The starting design is a nanobody (VHH) directed against ribonuclease HI from Planococcaceae. Every structure and binding outcome described here is computed rather than measured.

Target sequence: MIEVFVDAATAGSPKVSAVGVFIRGEGHSIKHKEFVGEMDNHVAEFTALIKGLEIAAELTSEMVSIKSDSKVVVDAFEKEFIKNTLYKPLLEEAMKISRTFTYCFIKWIPDSQNRAAHELAGTALRANRKE

Starting sequence: QVQLVESGGGLVQAGGSLRLSCTASGYNISSNPVAWYRQAPGKERELVAAIYSGTILYYADSVKGRFTISRDNTKNTVSLQMDSLKPEDTAVYYCNAVILDDETDDETDFWGQGTQVTVSS

Folding the sequences together gives this model.
């Protein structure tokens, strides 16, 4: 089983965001960080999820466990539904990738248990704000 | 408070073009999502296009390749360029913004009053 930890960091006005992805399991240890530009924190959390799923799909894993500290993202993914139709396309992209795995699960975790992804997102965000 | 004002609608012949604009106040379009919806008579309102960031965009399949969403952060304006218009594009077009509360997951929708687009055959 591969574990995929995802998080986003957002700051400023206008808001800018970065994403962090930590993947471990089945001999893998992957750290990905990426500045993603001007977007709000909810779009950034979905972007982190999509990026984490894309990376996991390159590892040809049969079983993926996603961990996120975003209640909005976890709830939407578990239910395969989000009330606001504006966000539906982002959810559908995540679900499309998740169906390429034999099993794909998501779990909400507190910030304190998502430190690796949090630090990756924070590092990418700070690197771009210092330019 | 948040206000959205649409403009640019009108009557156009099939194959023509229109450019819709949505000007926002009390809502920063550069870092928050903005969408265009449309509603034809007797039909449900449907999502046509959305801009989530400078690089993350959405288009409904029915408008892909014909419509382009863009934003001008200096004017706090989102535009919908509509090319190769068809009679089935006839609808009232609405600009939409949403605020999600991180703490409560409550959402507040903001809508413009709409602008009519009529495409004659």
């Amino acid at each position: 089983m591969i574990e995929v930890f995802v998080d986003a960091a957002t700051a400023g006005s206008p808001k800018v965001s970065a994403v962090g992805v930590f993947i471990r399991g089945e001999g893998h240890s992957i750290k990905h960080k990426e500045f993603v530009g001007e977007m709000d924190n909810h779009v950034a959390e979905f972007t982190a999820l999509i990026k984490g799923l894309e990376i996991a799909a390159e590892l040809t894993s049969e079983m993926v466990s996603i961990k996120s500290d975003s209640k909005v993202v976890v709830d939407a993914f578990e239910k395969e539904f989000i009330k606001n139709t504006l966000y539906k396309p982002l959810l559908e992209e995540a679900m499309k990738i998740s169906r390429t795995f034999t099993y794909c699960f998501i779990k909400w975790i507190p910030d304190s248990q998502n430190r690796a992804a949090h630090e990756l997102a924070g590092t990418a965000l700070r690197a771009n704000r210092k330019e | 408070q948040v206000q959205l004002v649409e403009s640019g609608g009108g009557l156009v012949q099939a194959g023509g073009s229109l450019r819709l604009s949505c000007t926002a106040s009390g809502y920063n379009i550069s870092s928050n999502p903005v969408a265009w919806y449309r509603q034809a008579p007797g039909k449900e309102r449907e999502l046509v296009a959305a801009i989530y960031s400078g690089t993350i965009l959405y288009y409904a399949d029915s408008v892909k390749g014909r419509f382009t969403i863009s934003r001008d952060n200096t004017k706090n304006t989102v535009s919908l360029q509509m090319d190769s218009l068809k009679p089935e594009d006839t609808a009232v077009y609405y600009c939409n913004a949403v605020i999600l509360d991180d703490e409560t997951d409550d959402e507040t929708d903001f809508w413009g009053q709409g602008t009519q687009v009529t495409v004659s055959s």

Residues are numbered sequentially along each chain, not by an antibody scheme. The binder's Pro33, Tyr52 and Val98 gather around target Leu86, while its Leu47 and Tyr58 rest on target Pro89. CDR1 hydrogen-bonds to the backbone of target Lys15 and Asp40, and acidic CDR3 residues hydrogen-bond to target Asn41, His42 and Asn84. Each design below makes one change to the incumbent, the best binder so far.

## Ser31→Asp

Ser31 in CDR1 lies against target Pro14 and Lys15, hydrogen-bonds to the Lys15 backbone, and pairs backbone to backbone with Asp40. The complex bearing Ser31→Asp is predicted to be far looser than with the incumbent. No reliable pose emerges. Aspartate probably cannot replace the serine hydroxyl as a hydrogen-bond donor.

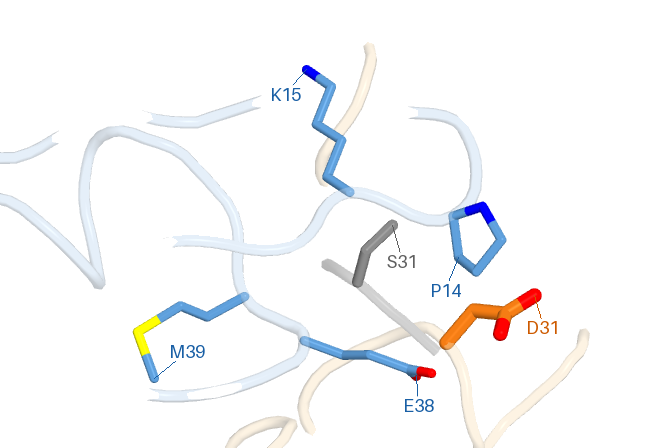
Ser31→Asp near target Pro14, Lys15, Glu38 and Met39, with the old side chain gray, the new one orange and target residues blue. Each close-up shows one of several predicted models, with close polar atoms joined by dashes; the text goes by what most predictions agree on, which may be fewer bonds.

## Ser30→Asn

Consider Ser30→Asn, at a CDR1 position that grazes target Pro14 and Glu38. Predicted affinity is sharply lowered, and the binder cannot be placed with confidence. A larger side chain may crowd this edge of the interface.

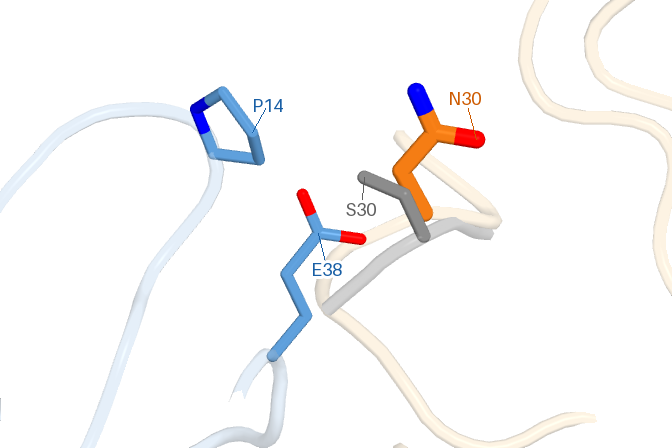
Ser30→Asn, laid onto the incumbent's pose, beside target Pro14 and Glu38.

## Val34→Tyr

Val34 in CDR1 makes only glancing contact with target Leu86. The computed verdict on Val34→Tyr is a severely impaired binder, with no dependable pose. This position usually faces the nanobody core, so tyrosine may disturb the fold beneath the loop.

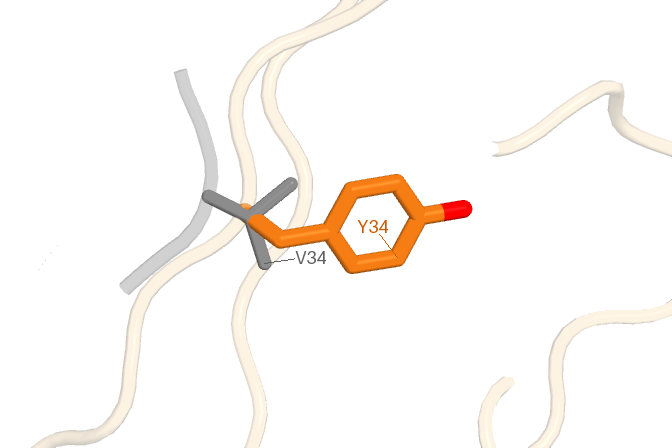
Val34→Tyr, with no target residue close enough to be drawn.

## Ala35→Arg

Ala35 in CDR1 lightly touches target Leu86. What Ala35→Arg produces is much weaker predicted binding. The placement becomes uncertain, plausibly because a long, charged side chain fits poorly beside that leucine.

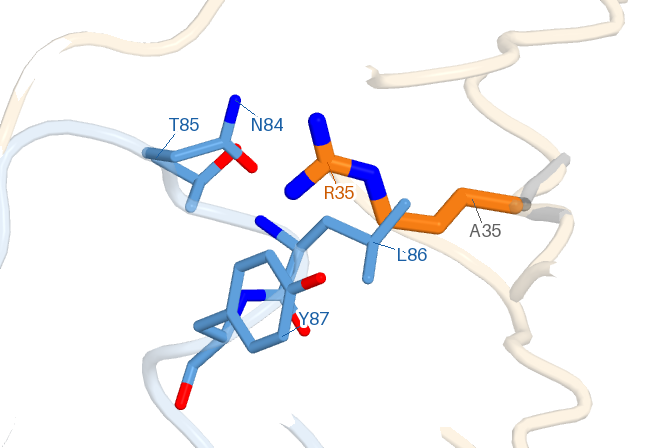
Ala35→Arg, laid onto the incumbent's pose, near target Asn84, Thr85, Leu86 and Tyr87.

## Val98→Ala

Val98 in CDR3 rests against target Asn84 and Leu86. With Val98→Ala, the modelled complex is about as tight as with the incumbent, which stays. Alanine only brushes those residues, but binder Leu100 gains a backbone hydrogen bond to target His42, which may offset the lost packing.

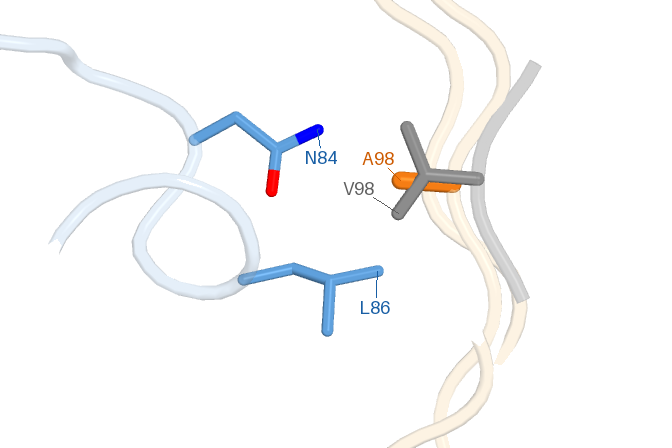
Val98→Ala beside target Asn84 and Leu86.

## Asp109→Gly

Consider Asp109→Gly, which replaces a CDR3 residue hydrogen-bonded to target Asn84. Expected affinity falls steeply, and no clear pose remains. Both the missing carboxylate and a more flexible loop base could contribute.

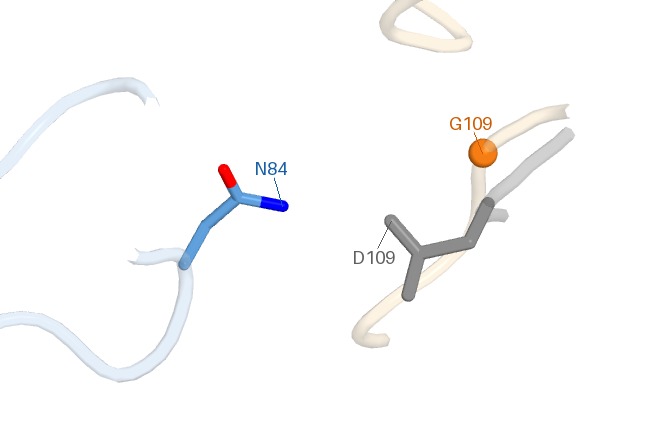
Asp109→Gly, laid onto the incumbent's pose, beside target Asn84.

## Ile56→Val

Ile56 in CDR2 skims target Met39, Thr47 and Leu90. The Ile56→Val design is predicted to be a greatly impaired binder, and its position on the target is unresolved. Such light contacts do not explain so large a penalty for removing one carbon.

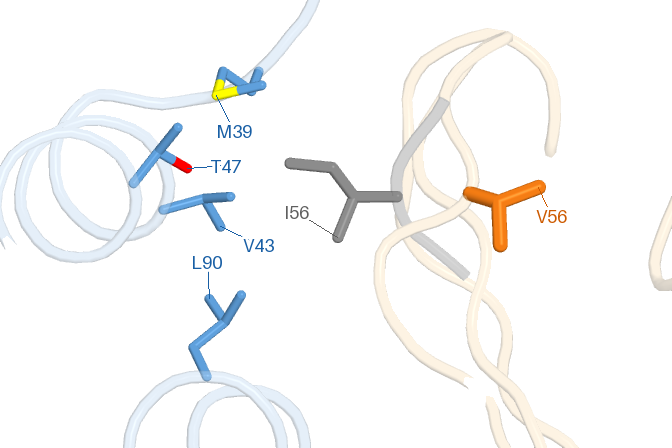
Ile56→Val among target Met39, Val43, Thr47 and Leu90.

## Ser30→Gly

Ser30→Gly removes the side chain of the residue grazing target Pro14 and Glu38. The change produces much tighter predicted binding and is carried forward.

Gly30 has no steady target contact, but packing shifts elsewhere. Binder Ser31, Pro33 and Val98 now meet target Met39, Asp40 and Tyr87, respectively, while Val98 leaves target Asn84 and binder Leu100 leaves Tyr87. Glycine's small size and backbone freedom may let CDR1 settle in a way that serine and asparagine hinder.

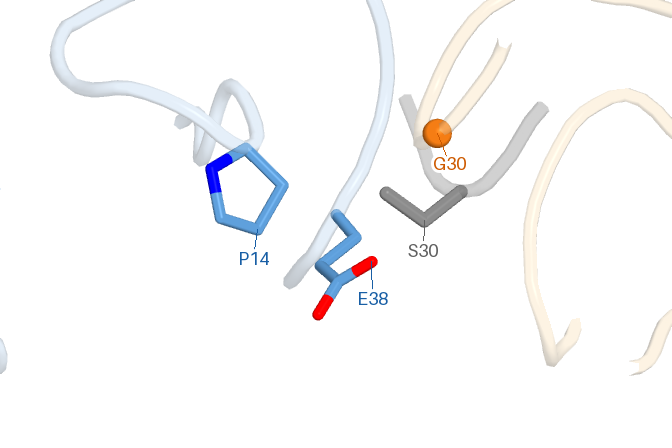
Ser30→Gly beside target Pro14 and Glu38.

## Asn32→Ser

Asn32 in CDR1 brushes target Lys15 and Asp40. The complex bearing Asn32→Ser is predicted to be tighter, and this design becomes the incumbent. Serine keeps only the light Asp40 contact, and binder Pro33 no longer packs against that residue. With no contact gained, the benefit may lie in a less crowded loop.

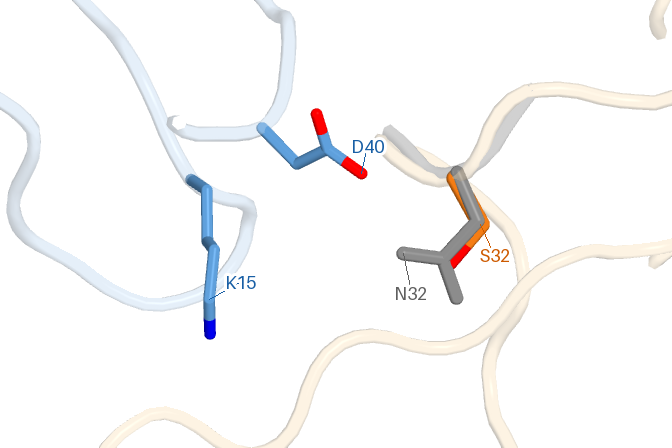
Asn32→Ser beside target Lys15 and Asp40.

## Ser31→Trp

Consider Ser31→Trp, where serine now sits against target Lys15 and Met39 and retains its hydrogen bonds to the Lys15 and Asp40 backbones. Computed affinity is greatly lowered, with no trustworthy pose. Together with the aspartate result, this suggests a snug site suited to a small hydroxyl group.

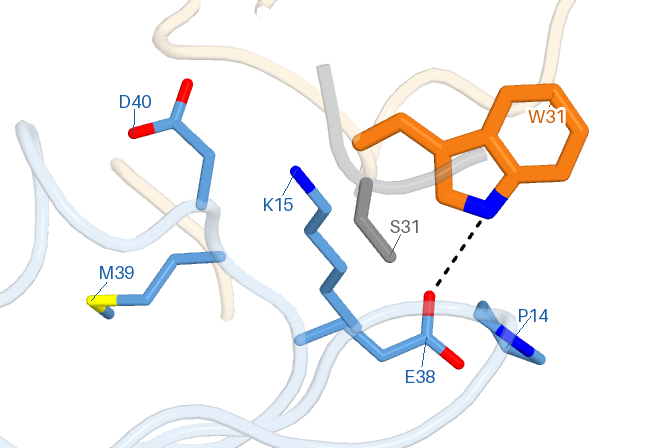
Ser31→Trp near target Pro14, Lys15, Glu38, Met39 and Asp40.

## Val98→Phe

In the incumbent, Val98 leans on target Tyr87. The predicted verdict on Val98→Phe is a heavily impaired binder, which lacks a settled placement. Since alanine was tolerated here, the likely problem is too little room for a ring.

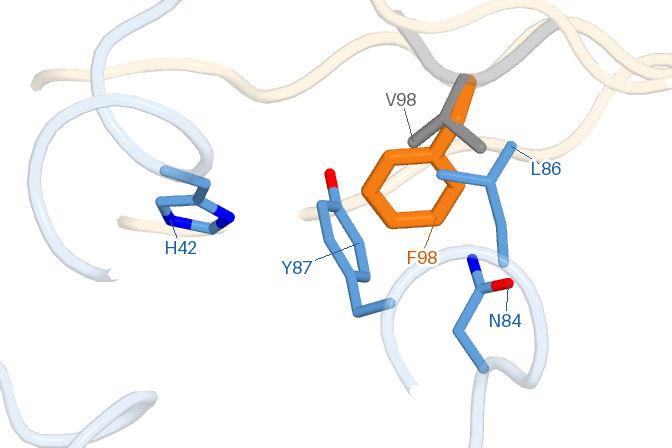
Val98→Phe, laid onto the incumbent's pose, among target His42, Asn84, Leu86 and Tyr87.

## Leu100→Met

Leu100 in CDR3 lies along target Asp40, Asn41 and His42. Leu100→Met produces weaker modelled binding. Methionine keeps Asn41 and His42 but loses Asp40, which binder Pro33 touches again. Leucine's branched shape may fit this stretch better than a flexible, straight chain.

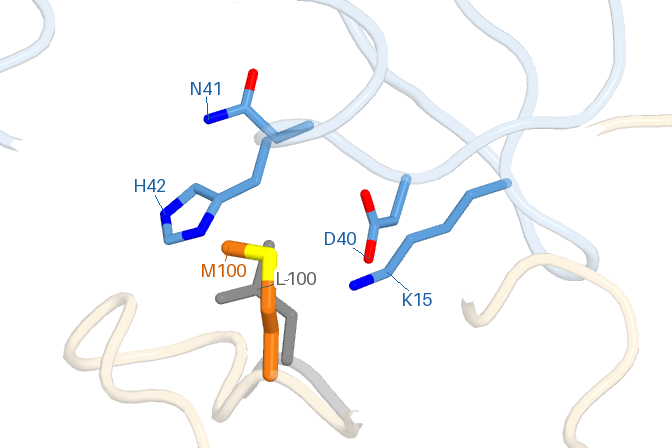
Leu100→Met near target Lys15, Asp40, Asn41 and His42.

## Asp105→Ser

Asp105 in CDR3 presses against target His42 and hydrogen-bonds to it. With Asp105→Ser, the complex is expected to be far looser than with the incumbent. No reliable pose is found. The shorter, neutral serine probably cannot match the carboxylate as a partner for His42.

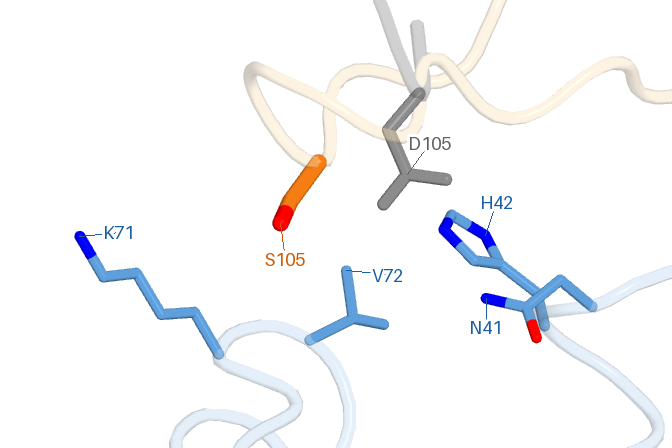
Asp105→Ser, laid onto the incumbent's pose, near target Asn41, His42, Lys71 and Val72.

## Gly54→Pro

Consider Gly54→Pro, at a CDR2 position with no persistent target contact. Predicted affinity is raised, and the change is kept.

Proline packs against target Glu38. In CDR3, Asp105 gains a hydrogen bond to target Asn41 and a backbone hydrogen bond to His42, while binder Glu107 loses one to target Tyr87. The ring may help through its new contact, by stiffening the CDR2 turn, or both.

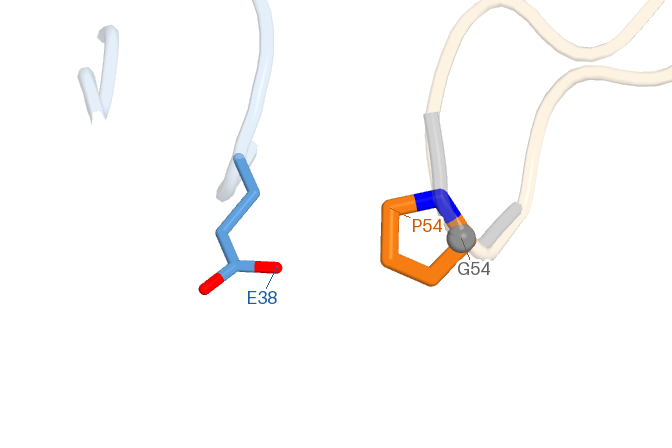
Gly54→Pro beside target Glu38.

## Leu100→Phe

Binder Leu100 still spans target Asp40, Asn41 and His42. Leu100→Phe is computed to give an impaired binder.

Like methionine, phenylalanine loses Asp40 as binder Pro33 gains it. Binder Asp105 also loses both newly formed hydrogen bonds, and binder Glu107 trades its bond to target Asn84 for one to Tyr87. The ring seems to displace the surrounding polar network.

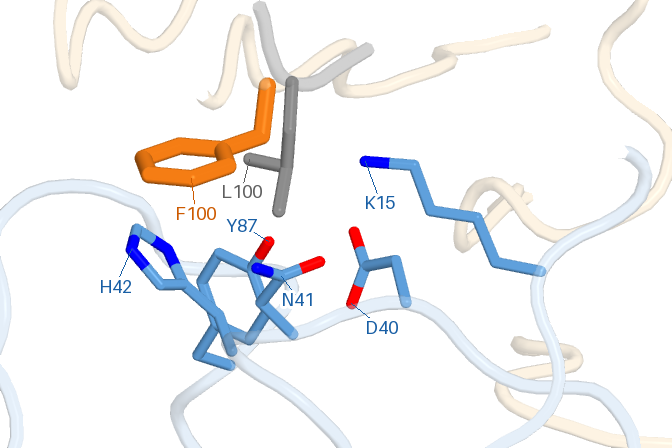
Leu100→Phe near target Lys15, Asp40, Asn41, His42 and Tyr87.

## Tyr52→Met

Tyr52 in CDR2 covers target Val43, Leu86 and Leu90 and hydrogen-bonds to the Leu86 backbone. What Tyr52→Met produces is weaker predicted binding.

Methionine keeps those hydrophobic partners and adds Pro89, but the hydrogen bond disappears and binder Val98 loses its packing against Leu86. The extra nonpolar contact apparently cannot replace a rigid ring anchored by its hydroxyl.

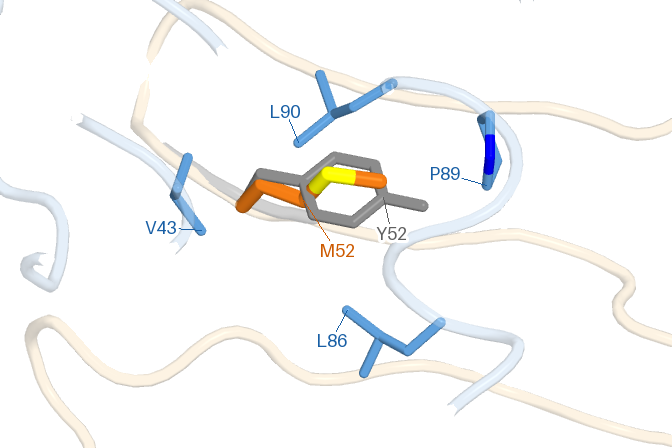
Tyr52→Met among target Val43, Leu86, Pro89 and Leu90.

## Pro54→Arg

Binder Pro54 rests on target Glu38. The complex bearing Pro54→Arg is predicted to be about as tight as with the incumbent, so proline stays. Arginine makes no steady target contact, despite the nearby opposite charge. The Glu38 contact therefore looks dispensable, and proline's earlier benefit may come mainly from replacing a flexible glycine.

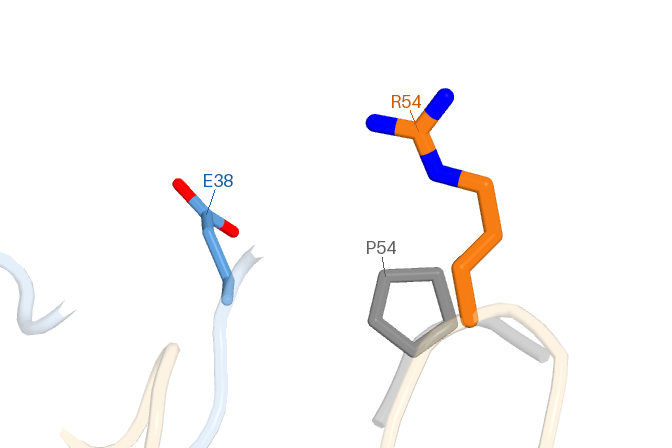
Pro54→Arg beside target Glu38.

## The resulting design

The best design carries Ser30→Gly, Asn32→Ser and Gly54→Pro. Its interface is confidently modelled, and its predicted binding is far better than that of the starting design.

Final sequence: QVQLVESGGGLVQAGGSLRLSCTASGYNIGSSPVAWYRQAPGKERELVAAIYSPTILYYADSVKGRFTISRDNTKNTVSLQMDSLKPEDTAVYYCNAVILDDETDDETDFWGQGTQVTVSS

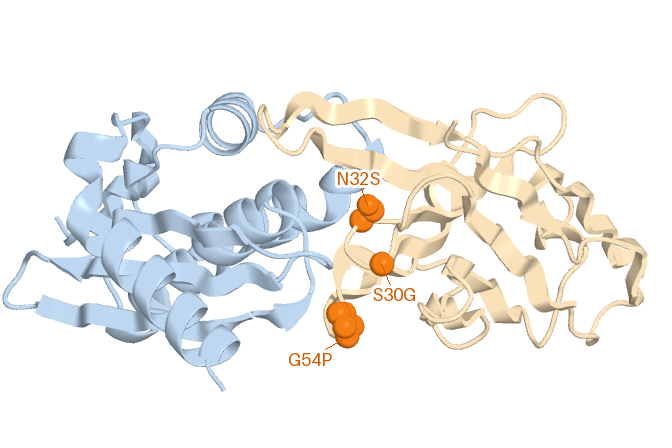
The whole final complex, with the target pale blue, the binder pale orange and side chains that differ from the start as orange spheres.

The predictions favor a close hydrophobic fit over target Val43, Leu86, Tyr87, Pro89 and Leu90. Binder Pro33, Ala35, Leu47, Tyr52, Tyr58 and Val98 supply it, and binder Tyr37 and Tyr52 hydrogen-bond to the Leu86 backbone. Tyrosine is preferred to methionine at 52, and isoleucine to valine at 56. Positions 34, 35 and 98 appear to need compact nonpolar side chains, since each bulky replacement fares far worse.

Around this patch, the predictions favor an acidic CDR3. Binder Asp102 forms a salt bridge with target Lys15, while binder Asp105, Glu107 and Asp109 share hydrogen bonds to target Asn41, His42 and Asn84. The aspartates at 105 and 109 are best retained, and leucine suits position 100 better than methionine or phenylalanine.

In the other loops, the predictions favor Ser31 against the target backbone, flanked by small residues (Gly30 and Ser32), with proline or arginine rather than glycine at 54. They disfavor added bulk at 30 or 31 and a negative charge at 31.